Tuning a nanobody against a spider protein

An aspartate stood out on the helical face of this target, met by both a tryptophan and an arginine of the starting nanobody. The target was Biogenesis of lysosome-related organelles complex 1 subunit 7 from Nephila pilipes, possibly just one domain of it.

Here was the target: MDSDYSDEDMSSSVNEVSAILSRIRDFDVSNVDNEIDHLTHFDKCLEISENLDKFIEVINQFNLTNVDYLNKKKALILELALKCSKKLNALIPSP

And here was the starting nanobody: DVQLVESGGGLVQPGGSLRLSCAASESFFSNSAMAWYRQGPGEQRELVAVIWRLGTTAYADSVKGRFTISRDNAKNMVYLLMSNLRPEDTAVYYCNRRARPPWGQGTQVTVSS

This is the structural model for those sequences.
């Protein structure tokens, strides 16, 4: 029965979410913005993009927009995610 | 496994509307932000719109206010409603997980008087 993993899965999921929230809090938007401008490797850009997506999904999932610093940081992260999507597209050879 | 299938393109007059659809496999779709891209003749592919799993959206400036991206997570579908179409919107449109291979065949949109 899948419920046997629920408490352990919930605990593991909460620990992972808490770790992601700490990373969001400590995330240096300006430094990453500059890093994206200078990226030349697709795999590194993809890694950044996936981390930004995780941040956005965690903020959305827990409805954290009423926390001032997270609301501001979500807006900046969304801008970075869009920038990263454009960079990823520029780093893939055309079909 | 099921690839990306774009559909709904066609020939339309300026000012017209079209709704594009993208069907994707569950493994491709469920953990990802999804996006529409387009590539005009002799042009590089460009990002049009992004939608995150829980519905947050972002748009390229060139389409903001005219295009709407949406998704149906239960059906693994992503949509692009295009309104007030212009000749500059003529392109092959592709959906994808944020520019990751593989790409589908795309669907042709032609806006011509």
């Amino acid at each position: 029965m899948d419920s046997d993993y629920s408490d352990e899965d919930m605990s593991s999921s909460v620990n992972e979410v808490s770790a992601i929230l700490s990373r969001i809090r400590d995330f240096d938007v300006s430094n990453v913005d500059n890093e994206i401008d200078h990226l030349t490797h697709f795999d590194k850009c993809l890694e950044i993009s996936e981390n930004l997506d995780k941040f956005i999904e965690v903020i959305n999932q827990f409805n954290l927009t009423n926390v001032d610093y997270l609301n501001k940081k979500k807006a900046l992260i969304l801008e970075l995610a869009l920038k990263c999507s454009k960079k990823l597209n520029a780093l893939i050879p055309s079909p | 496994d099921v690839q990306l299938v774009e559909s709904g393109g066609g020939l339309v007059q300026p000012g017209g509307s079209l709704r594009l659809s993208c069907a994707a496999s569950e493994s491709f779709f469920s953990n990802s932000a999804m996006a529409w891209y387009r590539q005009g003749p002799g042009e590089q592919r460009e990002l049009v719109a992004v939608i995150w799993r829980l519905g947050t959206t972002a748009y390229a400036d060139s389409v903001k206010g005219r295009f709407t991206i949406s998704r149906d997570n239960a059906k693994n579908m992503v949509y692009l409603l295009m309104s007030n179409l212009r000749p500059e919107d003529t392109a092959v449109y592709y959906c994808n997980r944020r520019a990751r291979p593989p790409w589908g065949q795309g669907t042709q949109v032609t806006v011509s008087s």

Structures and outcomes alike were computed, not measured, with each binding change reflecting how a structure prediction model scored the interface. Numbering ran sequentially along each chain, without an antibody scheme.

That aspartate was target D53, and its partners were binder W52 in the CDR2 loop and R98 in CDR3. Acidic E50 and E57 flanked it on the target, while a second helical stretch offered the greasy L78 and L82. The binder's framework joined in, with Y37 and R45 against target N89, and L47 against target L82, S85 and K86. Every mutant was built on the running best and compared with it.

The first mutant paired L54D in CDR2 with A99L in CDR3, and ranked far worse. Binder L54 had rested on target N60 and Q61, and A99 on target L88 and N89. Now the model could not place the nanobody reliably. Repulsion from target E57 or crowding by the new leucine might have been responsible.

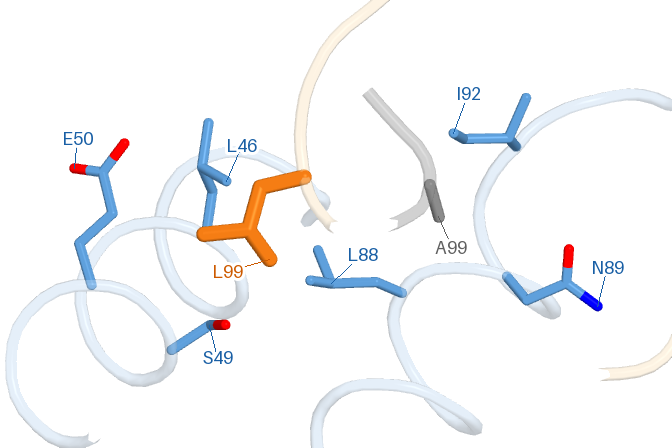
A99L overlaid on the earlier pose near target L88 and N89, with the old side chain gray, the new one orange and target residues blue. Dashes in these pictures mark polar contacts in a single prediction; a bond that most other predictions lack is treated as absent in the text.

With P101R in CDR3, predicted binding was essentially unchanged. The proline had only grazed target F42 and I92. Arginine hydrogen-bonded to the backbone of target P93, but that apparently added little, and the swap was dropped.

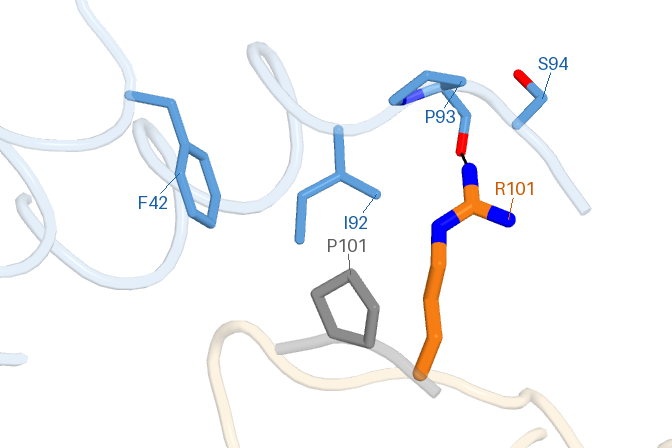
P101R beside target F42, I92 and P93.

W52P was predicted to bind far more weakly. The tryptophan had hydrogen-bonded to target D53 while lying against I56, L78 and A81. Proline had neither the donor nor the broad ring, which probably explained why no dependable complex emerged.

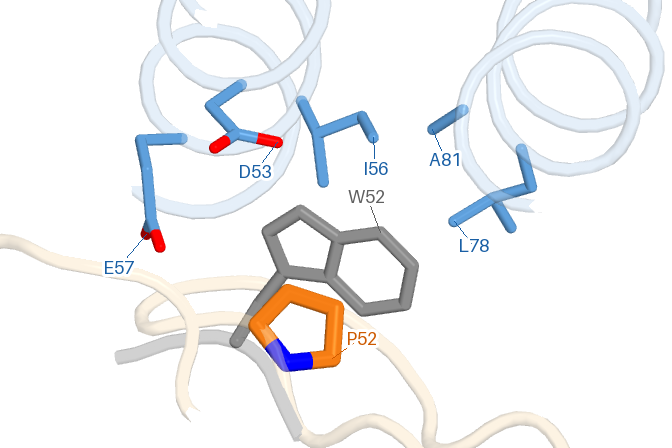
W52P on the earlier pose, with target D53, I56 and L78.

Next came R53K with A58V, both in CDR2, and this mutant ranked better. Binder position 53 held target E57 through a backbone hydrogen bond with either side chain. Alanine had hardly reached target L82, whereas valine nestled against both L78 and L82. That hydrophobic fit seemed the likelier cause, though the swaps were not separated. Both entered the running best.

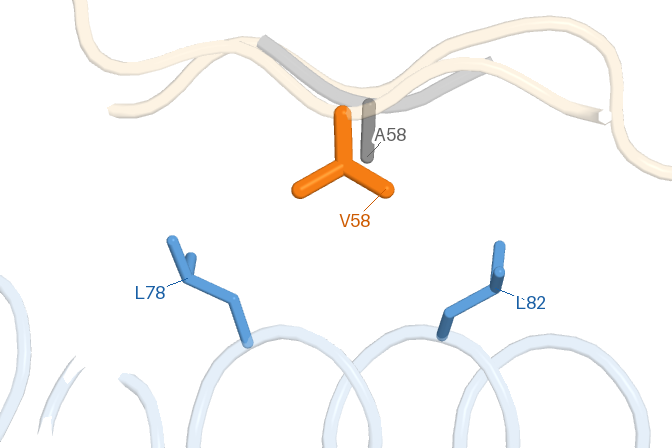
A58V with target L78 and L82.

T56H in CDR2, together with P101Y, was inferior by the score. Histidine kept threonine's hydrogen bond to target N60 and added one to K74. However, tyrosine gave up the contact that proline now made with target F42, and binder R100 left target L46. Those hydrophobic losses may have outweighed the new bond.

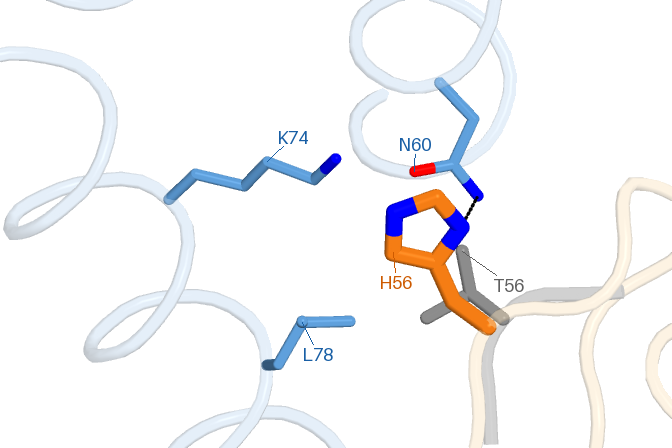
T56H among target N60, K74 and L78.

For L54N with R98L, predicted affinity decreased sharply, and the binding arrangement became uncertain. Binder R98 had formed a salt bridge with target D53 and hydrogen bonds with S49 and S85, none of which a leucine side chain could supply. That was a plausible cause, although asparagine might also have suited target N60 and Q61 poorly.

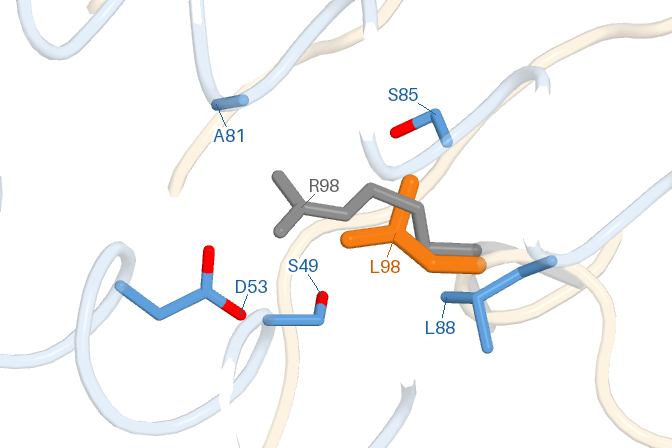
R98L on the earlier pose, near target S49, D53 and S85.

L54K alone ranked worse. Lysine still touched target N60 but lost leucine's contact with Q61. A charge may have been unwelcome here, though the contacts did not settle the reason.

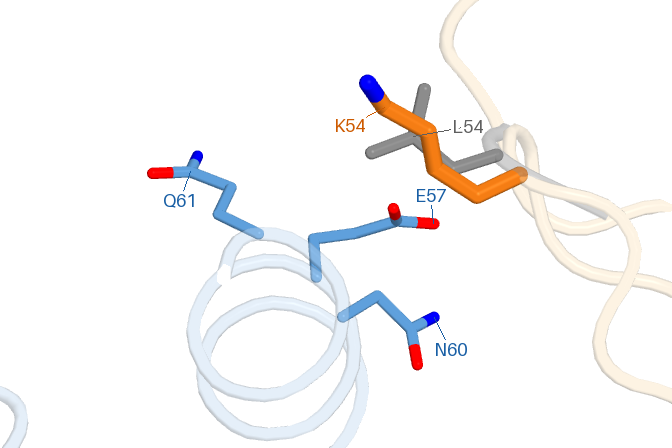
L54K beside target E57, N60 and Q61.

T56S with R98K was predicted to bind far more tightly, and became the running best. Serine kept the hydrogen bond to target N60 and gained one to K74. Lysine preserved the salt bridge to target D53 and the bonds to S49 and S85, losing only the one to the S49 backbone. Elsewhere, binder K64 paired with target E79. Perhaps slimmer side chains with similar chemistry fitted more comfortably, but neither swap could be credited alone.

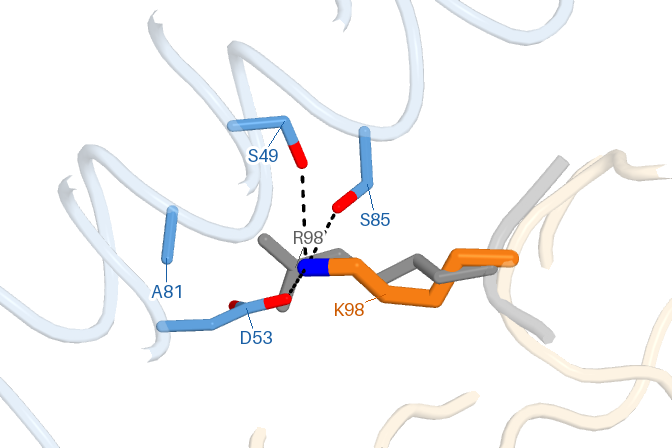
R98K with target S49, D53 and S85.

Combining V58I with R100K in CDR3 made predicted binding much weaker. Isoleucine touched target L78 and L82 just as valine had, but binder S56 lost its contact with target L78. Lysine stayed on target L46 without arginine's salt bridge to E50. Either the extra bulk or the unpaired acid could have mattered.

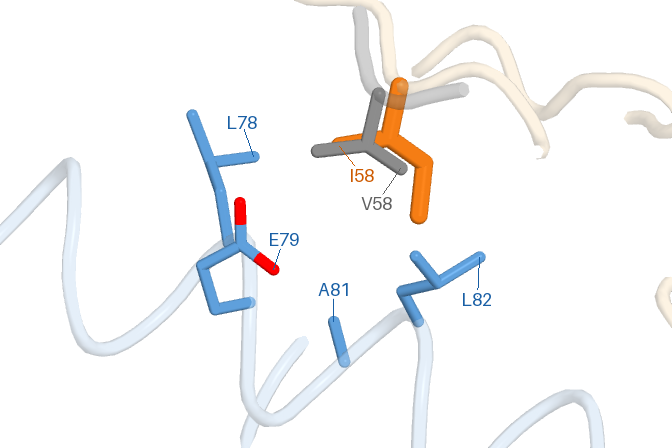
V58I against target L78 and L82.

R100L was superior by the score and was carried forward. Leucine left target L46 and E50 and settled against the aromatic ring of F42. Notice that target E50 kept a partner, because binder R97 took over the salt bridge, while binder K98 now lay against target L46 and S49. This redistribution apparently outweighed several losses, including the bridge to target E79.

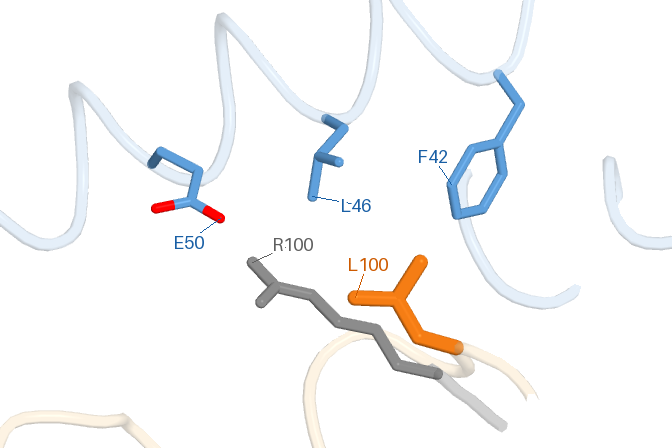
R100L with target F42, L46 and E50.

W52Y plus Y59N, both in CDR2, ranked worse. The new tyrosine retained the hydrogen bond to target D53 but lost tryptophan's contact with A81, and binder R97 parted from target E50. Binder position 59 only skimmed target L82 either way, so the smaller ring at 52 was the likelier explanation.

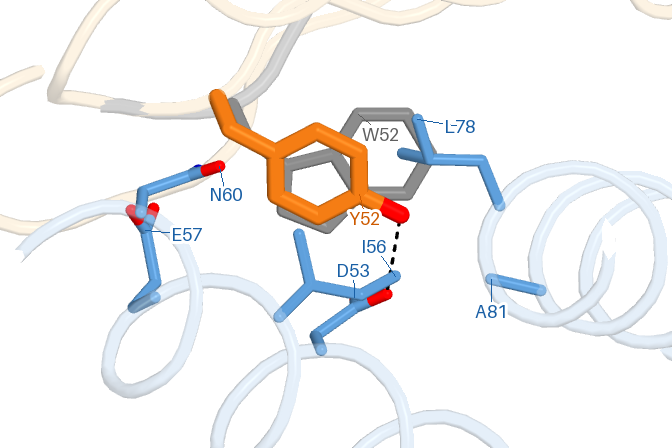
W52Y among target D53, I56, L78 and A81.

L54G left predicted affinity about level, so the running best stood. Glycine surrendered leucine's contacts with target N60 and Q61 but made a backbone hydrogen bond to E57, possibly an even trade.

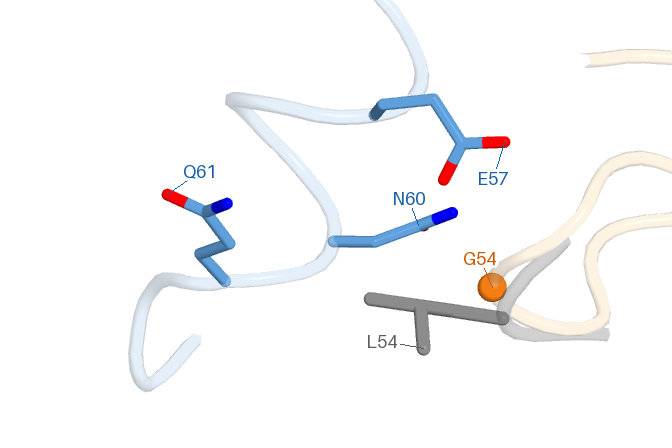
L54G near target E57, N60 and Q61.

V58T with K98E was far inferior by the score, with no convincing placement on the target. Glutamate put a negative charge where lysine had paired with target D53, so repulsion was likely. Threonine may have added a cost by bringing a hydroxyl to target L78 and L82.

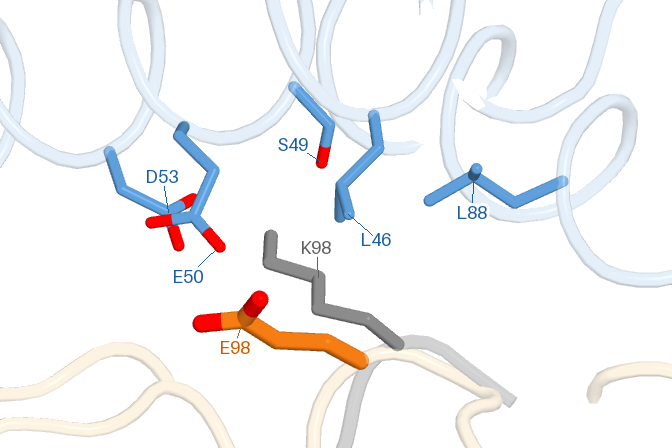
K98E on the earlier pose, near target S49, E50 and D53.

K53R with L54G ranked about the same and was not kept. Both positions made backbone hydrogen bonds to target E57. Since glycine alone had also been neutral, lysine and arginine looked interchangeable at binder position 53, which pointed to valine as the source of the earlier gain.

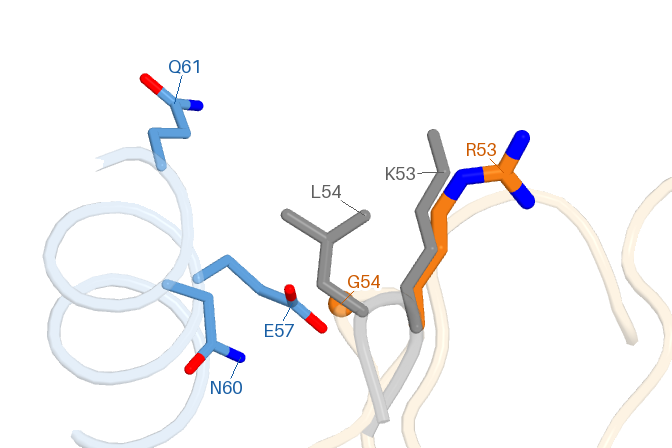
K53R and L54G beside target E57, N60 and Q61.

With R97K and L100D, predicted affinity decreased. Lysine did not maintain arginine's salt bridge to target E50, and aspartate abandoned target F42, merely brushing I92. Binder K98 also lay less snugly along target L46 and S49. Shorter reach at 97 and a charge in place of a hydrophobic side chain at 100 could each have contributed.

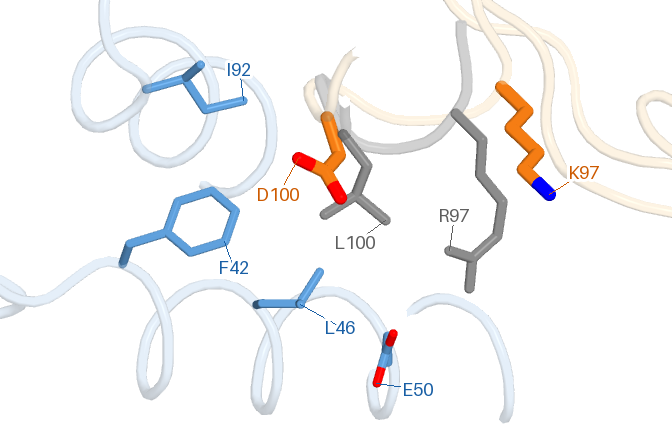
R97K and L100D with target F42, E50 and I92.

W52R with K98T ranked far worse, and the model found no trustworthy complex. Both partners of target D53 had been replaced at once. Arginine presumably could not reproduce tryptophan's fit over target I56, L78 and A81, and threonine had no charge for a salt bridge.

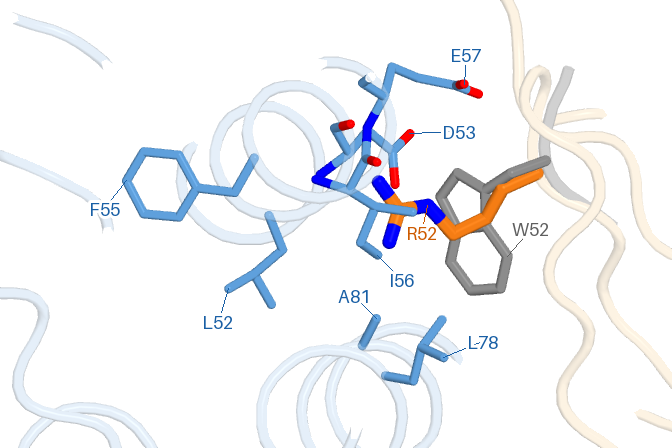
W52R on the earlier pose, with target D53, I56 and L78.

L54P with S56D was predicted to bind more weakly. Aspartate kept the bond to target N60 and formed a salt bridge with K74, but proline made no lasting contact. Binder W52 lost some packing, and binder K53 lost its bond to target E57 and approached the like charge of target K74. Proline may have distorted the loop, though the swaps were only tried together.

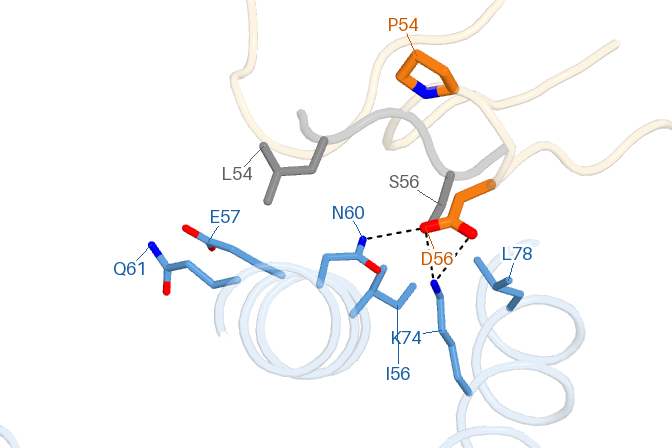
L54P and S56D among target E57, N60, Q61 and K74.

The best design overall therefore carried R53K, T56S, A58V, R98K and R100L. It ranked far better than the start, and its interface was predicted with confidence.

Its sequence was: DVQLVESGGGLVQPGGSLRLSCAASESFFSNSAMAWYRQGPGEQRELVAVIWKLGSTVYADSVKGRFTISRDNAKNMVYLLMSNLRPEDTAVYYCNRKALPPWGQGTQVTVSS

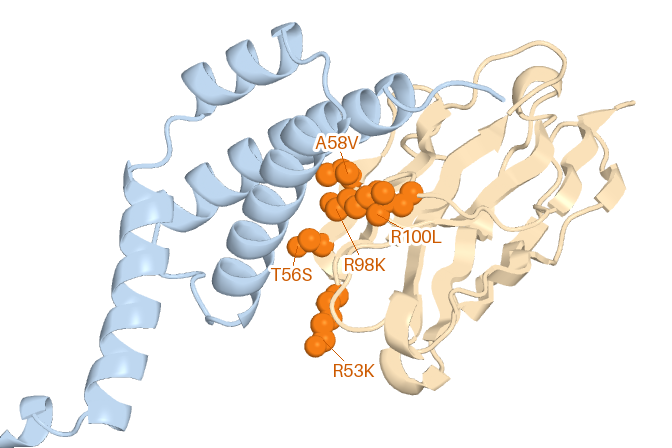
The final complex, with the target pale blue, the binder pale orange and the changed side chains as orange spheres.

So what did this target want from a binder? At the centre, the predictions favored two partners for target D53: tryptophan at binder position 52 and a positive side chain at 98, best seen as lysine alongside serine at 56. Around them, they favored valine at 58 against target L78 and L82, leucine at 100 against target F42, and arginine at 97 paired with target E50. The binder's framework contacts through Y37, R45 and L47 persisted but were never varied.

Binder position 53 accepted lysine or arginine, and 54 accepted leucine or glycine. The predictions went against mutants that replaced W52, removed the positive charge at 98, put a charge or proline at 54, or left target E50 unpaired, although many of those warnings rested on paired swaps.